Q: The target is a PA14 domain-containing protein from Rhodobacterales: MKFVLSAAVALTLSGAAWAETLSLTPANPQPTTGQLLPGLAVSYAYGGGGRTLKEAEDRLKKAEPGTPLQGLSYLDGNDGDKTLTSTQAHKVAAAIDGYIRFDKAGTFEVDFFSNDGLKAKIGGKQVALFDGVHGCEPAGSVTVEVPQAGWYEFEATYFQRKGSACLMMDWSVDGEMEPVPDGVFAHSAG

The starting binder is a nanobody: QVKLEESGGGSVQAGGSLRLSCAASGHSLKTATMGWFRQVPGKEREGVARILGYRGMTWYADSVRDRFTISQDNAKNTVYLQMNSLKLEDTAIYYCTLARKAPGFDPEKWKVWGQGTQVTVSS

Which part of the target are we looking at?

A: Strands carrying Asp111, Phe113, Met168 to Asp170 and Glu176 to Pro179, and loops carrying Cys136, Glu137, Pro138 and Ser141. All structures and binding outcomes here are computed predictions, not measurements. Numbering runs sequentially along each chain, not by an antibody scheme. The starting nanobody, our initial lead, cannot be reliably placed on the target.

Q: Does Thr31Asn/Arg100Phe in the binder cost us any binding?

A: No, it gains predicted binding and becomes the current lead. A defined pose emerges, with Asn31 in CDR1 hydrogen-bonding to the backbone of target Gly175 and Phe100 in CDR3 grazing target Ser141. Either swap, or both, could be responsible.

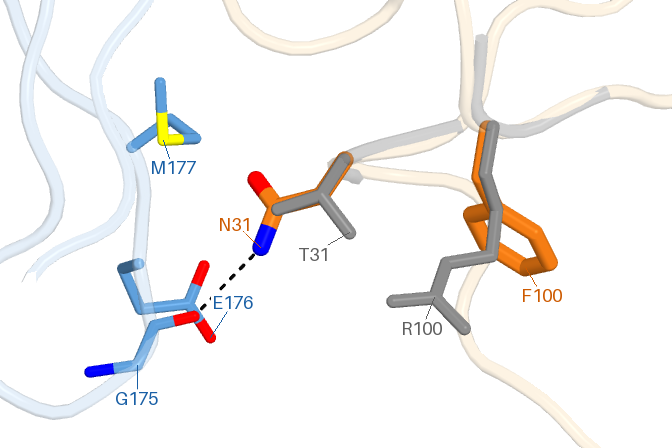
Thr31Asn/Arg100Phe near target Gly175, Glu176 and Met177, with the old binder laid onto the new pose, old side chains gray, new ones orange and target residues blue. In every panel, a dashed line is a polar contact in that particular model; a bond that most other predictions lack is treated as absent in the text.

Q: True or false: adding Pro103Val makes a weaker binder.

A: False, it is predicted to be far stronger, and this candidate takes the lead. Pro103 in CDR3 has no steady target contact, and valine only brushes target Pro138, but the pose shifts. Binder Asn31 now rests against target Glu176, and binder Tyr54 against Glu178. Binder Trp59 trades packing on target Glu137 and Pro138 for Phe113, while binder Lys101 leaves target Trp18. Removing proline's backbone constraint may let the nanobody seat differently.

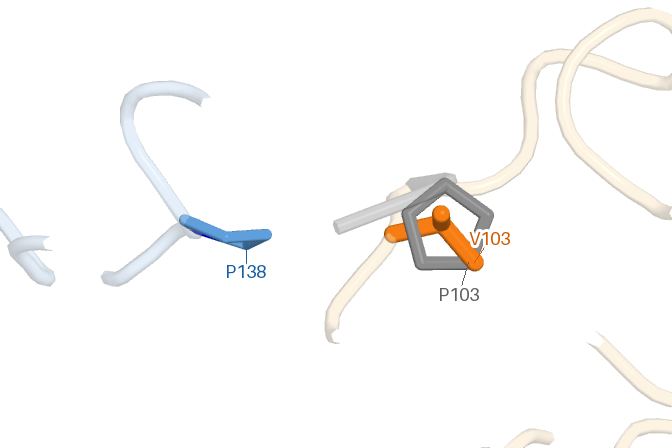
Pro103Val beside target Pro138, with the old binder laid onto the new pose.

Q: Suppose Arg55Leu/Gly104Arg were introduced. What would happen to binding?

A: It is predicted to weaken sharply, so the lead stays. Arg55 in CDR2 forms a salt bridge with target Asp170 and lies against Met168 and Pro179. Leucine cannot supply that charge, and arginine adds bulk where Gly104 skims target Glu137 and Pro138. Either could explain why no reliable pose remains.

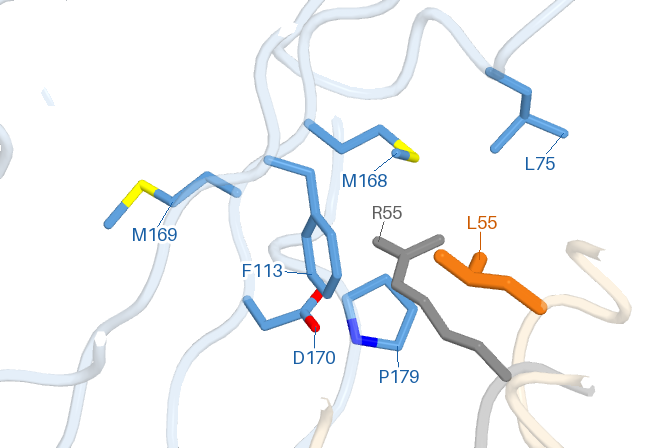
Arg55Leu among target Met168, Asp170 and Pro179.

Q: Is the Leu29Ile/Gly104Pro candidate a stronger binder than the current lead?

A: Yes, stronger in the prediction, and both swaps carry forward. The contacts do not explain it: neither side chain at binder position 29 steadily meets the target, and Pro104 skims target Glu137 and Pro138 just as glycine does. Proline might stiffen CDR3 helpfully, but its effect is not isolated.

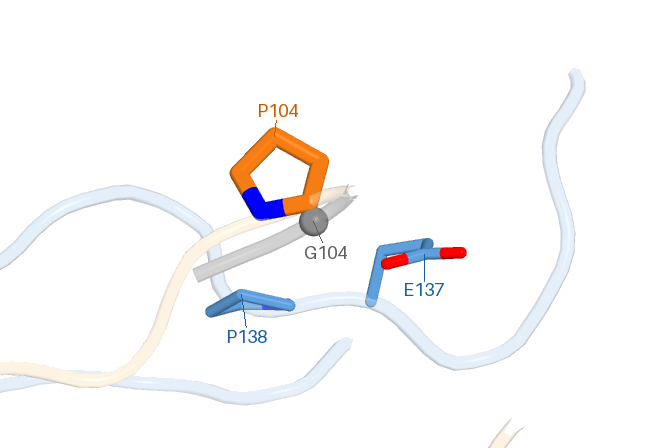
Gly104Pro beside target Glu137 and Pro138.

Q: Does Arg50Gln cost us anything?

A: Yes, much of the predicted binding is lost, and the swap is dropped. Arg50 in CDR2 makes a salt bridge with target Glu137, whereas the glutamine candidate has no dependable pose. Glutamine is polar but neutral, which suggests the charge pairing matters.

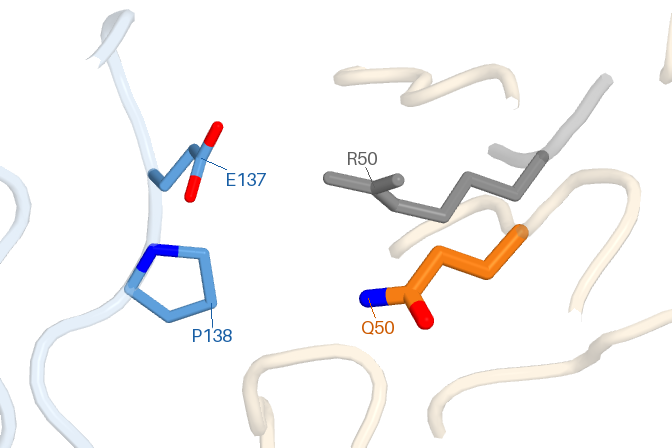
Arg50Gln near target Glu137 and Pro138.

Q: True or false: Asn31His/Ala102Met weakens the binder.

A: True, modelled binding is far weaker, and the lead stands. In the lead, Asn31 rests on target Glu176, and Ala102 in CDR3 nestles against target Phe113 and Pro138. With the swaps, placement becomes uncertain. Methionine may be too large for alanine's space, though histidine could also contribute.

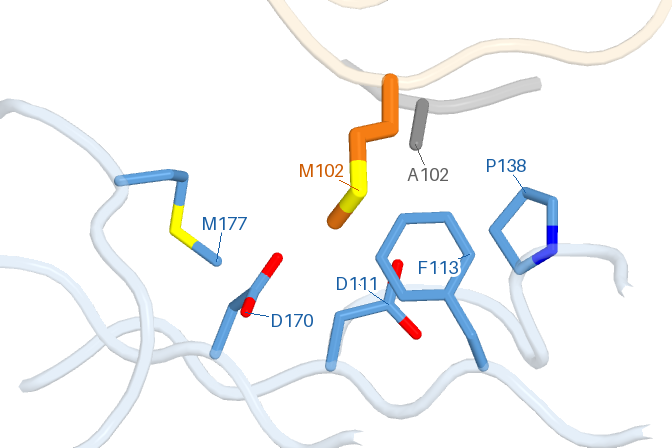
Ala102Met near target Asp111, Phe113 and Pro138.

Q: What would happen with Asn31Gln/Tyr54Phe?

A: Binding would be expected to weaken, so neither swap is kept. Gln31 still meets target Glu176 and adds a hydrogen bond to the Met177 backbone, while binder Arg55 gains one to the backbone of target Met169. Phe54 in CDR2 keeps tyrosine's packing against target Asp170, Met177 and Glu178 and adds Pro179, but it lacks the hydroxyl and loses the hydrogen bond to Asp170. That loss may outweigh the gains, although the two swaps cannot be separated.

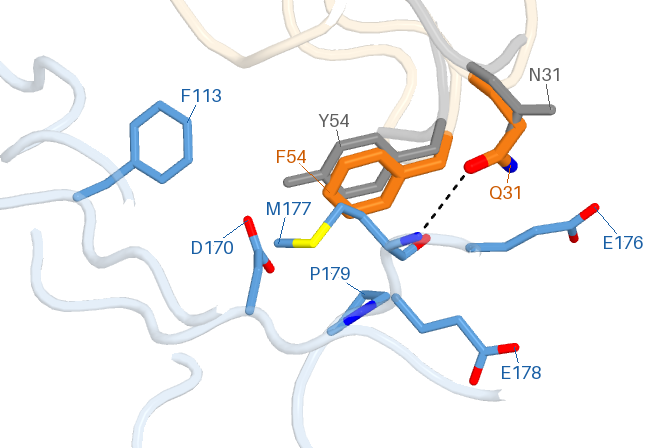
Asn31Gln/Tyr54Phe with target Asp170 and Glu176 to Pro179.

Q: Is Leu52Val/Arg55His stronger than the current lead?

A: No, it is predicted to be far weaker and is set aside. In the lead, Leu52 in CDR2 presses on target Phe113 while Arg55 pairs with target Asp170. Valine is shorter than leucine, and histidine is shorter than arginine and mostly neutral, so both may contribute to the loss of a clear pose.

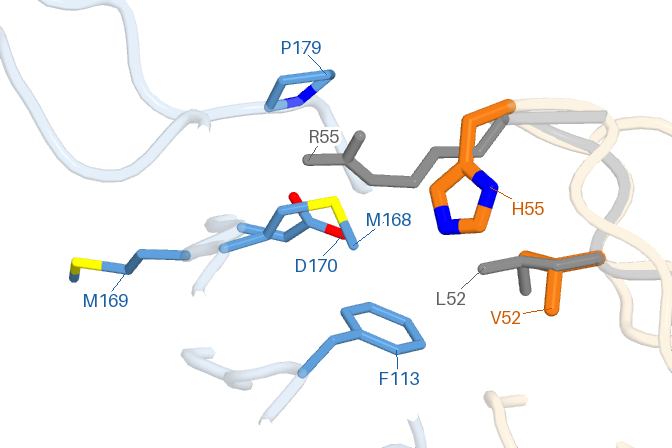
Leu52Val/Arg55His laid onto the earlier design's pose, near target Phe113, Met168 and Asp170.

Q: Is there a cost to Leu52Val/Val103Asn?

A: Yes, a large one in computed binding, so the lead is unchanged. The swaps alter Leu52's contact with target Phe113 and put a polar amide where Val103 brushes target Pro138. No convincing pose remains, and this pair alone cannot tell us which swap matters more.

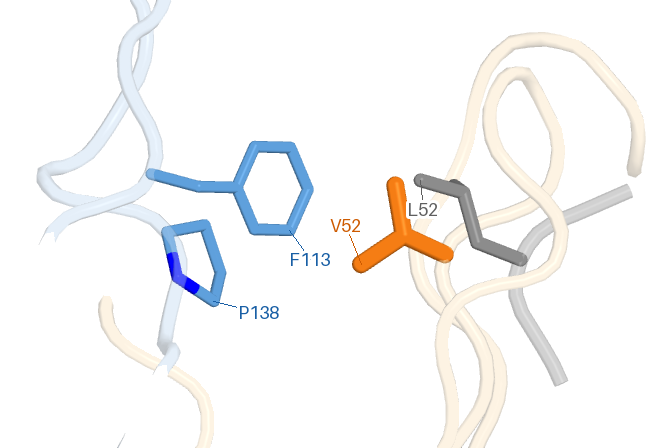
Leu52Val with target Phe113 and Pro138.

Q: True or false: Pro104Tyr makes binding weaker.

A: True, far weaker by prediction, so proline stays. Where proline lightly touches target Glu137 and Pro138, tyrosine lies against both, reaches Phe130 and hydrogen-bonds to the Pro138 backbone. These added contacts do not explain the decline. Perhaps loop shape matters more here than extra contact.

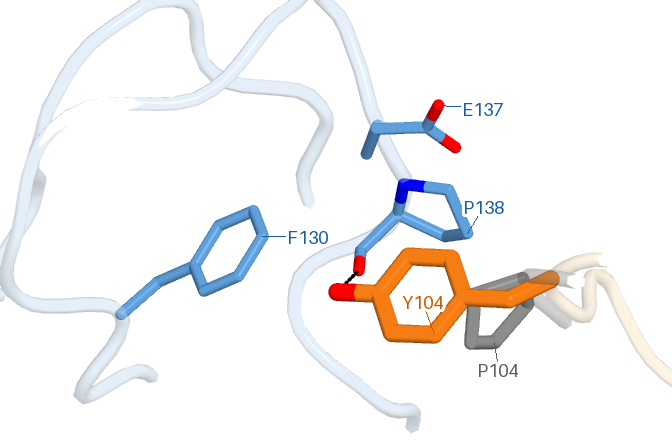
Pro104Tyr beside target Phe130, Glu137 and Pro138.

Q: Suppose the binder carried Arg50His. What then?

A: Predicted binding would fall steeply, so the lead keeps arginine. The salt bridge to target Glu137 disappears along with any trustworthy pose. Like glutamine, histidine probably lacks the reach and steady positive charge to pair with that carboxylate.

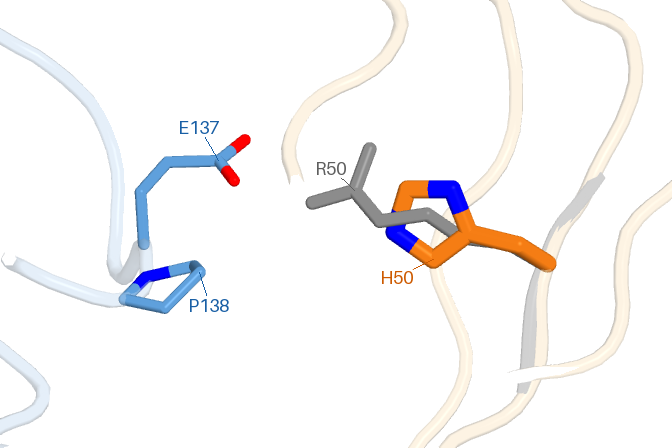
Arg50His laid onto the earlier design's pose, near target Glu137 and Pro138.

Q: Does Tyr54Leu/Val103Ile bind more strongly than the current lead?

A: No, far more weakly in the model, and it is not kept. Leucine removes the ring and hydroxyl with which Tyr54 engages target Asp170, Met177 and Glu178, while isoleucine adds a little bulk near target Pro138. The pose becomes uncertain. Losing tyrosine seems the likelier cause, but neither swap is isolated.

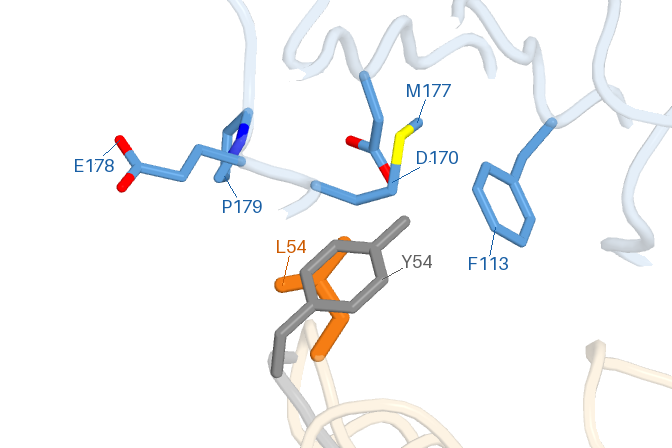
Tyr54Leu among target Asp170, Met177 and Glu178.

Q: Does Leu52Val alone cost us binding?

A: Yes, the predicted loss is large, and leucine stays. Leu52 lies against target Phe113, and with valine the nanobody has no reliable placement. Both are hydrophobic, so reach and shape probably matter: valine is shorter and branches closer to the backbone. This swap could by itself account for the earlier pairs containing it.

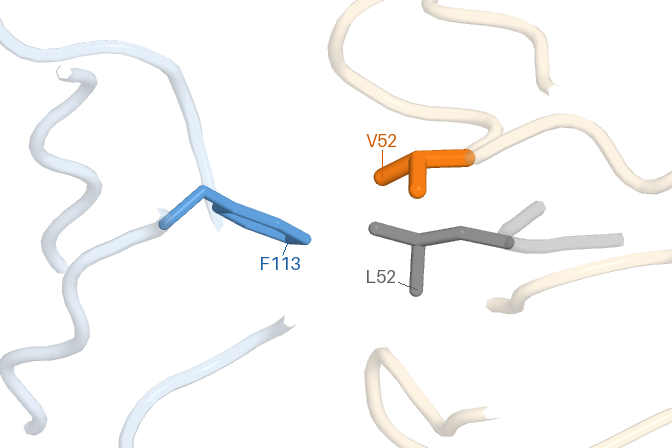
Leu52Val beside target Phe113.

Q: True or false: Arg50Lys/Leu52Val makes a weaker binder.

A: True, it is computed to be far weaker, and the lead holds. With no clear pose, neither the salt bridge to target Glu137 nor the contact with Phe113 can be traced. Lysine retains the charge, but Leu52Val is so damaging alone that we cannot tell whether lysine could replace arginine.

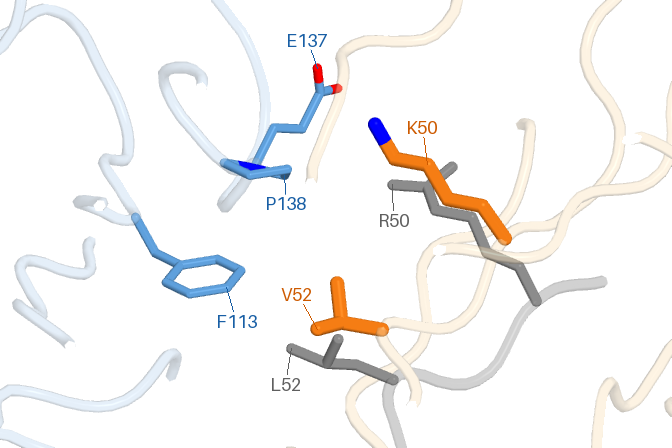
Arg50Lys/Leu52Val with target Phe113, Glu137 and Pro138.

Q: Suppose Asn31Tyr/Arg55Tyr were introduced. How would binding respond?

A: It would be expected to weaken greatly, so neither swap carries forward. Tyr31 only grazes target Glu176 and Met177, where asparagine sits firmly against Glu176. Tyr55 contacts target Leu75, Phe113, Met168 and Pro179, but replaces the Asp170 salt bridge with a hydrogen bond. Elsewhere, binder Tyr54 reaches target Pro179 and binder Lys101 gains a salt bridge to target Glu109. The extra contacts may not repay the lost charge at 55 or the looser fit at 31.

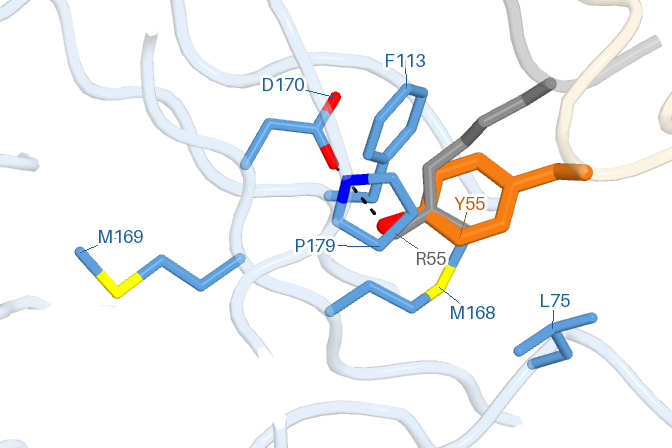
Arg55Tyr among target Leu75, Phe113, Met168, Asp170 and Pro179.

Q: Which design comes out best overall?

A: The one carrying Leu29Ile/Thr31Asn/Arg100Phe/Pro103Val/Gly104Pro. It is predicted to bind far better than the start, with a confidently modelled interface.

Its sequence is: QVKLEESGGGSVQAGGSLRLSCAASGHSIKNATMGWFRQVPGKEREGVARILGYRGMTWYADSVRDRFTISQDNAKNTVYLQMNSLKLEDTAIYYCTLAFKAVPFDPEKWKVWGQGTQVTVSS

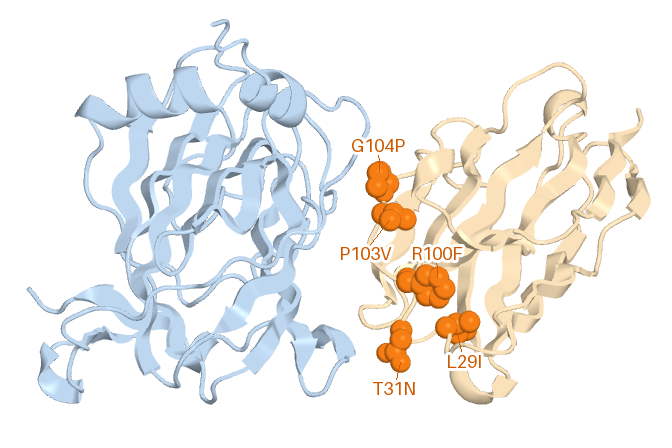
The whole final complex, with the target pale blue, the binder pale orange and side chains that differ from the start as orange spheres.

Q: What does this target want from a binder?

A: The predictions favor an interface carried largely by CDR2, with positive charges facing the target's acids and nonpolar side chains around its Phe113. Binder Arg50 pairs with target Glu137, and binder Arg55 with Asp170, which also accepts a hydrogen bond from binder Tyr54. Binder Leu52, Met57, Trp59 and the small Ala102 gather on Phe113. Binder Asn31 rests on target Glu176, while binder Trp59 and Lys101 hydrogen-bond to the target's Cys136 backbone and Ser141, respectively. In CDR3, the predictions favor valine over proline at 103 and proline over tyrosine at 104, although both favored residues make little contact.

The clearest things to avoid are glutamine or histidine at binder position 50, valine at 52 and tyrosine at 104. Replacing Asn31, Tyr54 or Arg55, or enlarging Ala102, also looks unfavorable, though that evidence comes only from paired swaps. Added contacts alone do not ensure better predicted binding.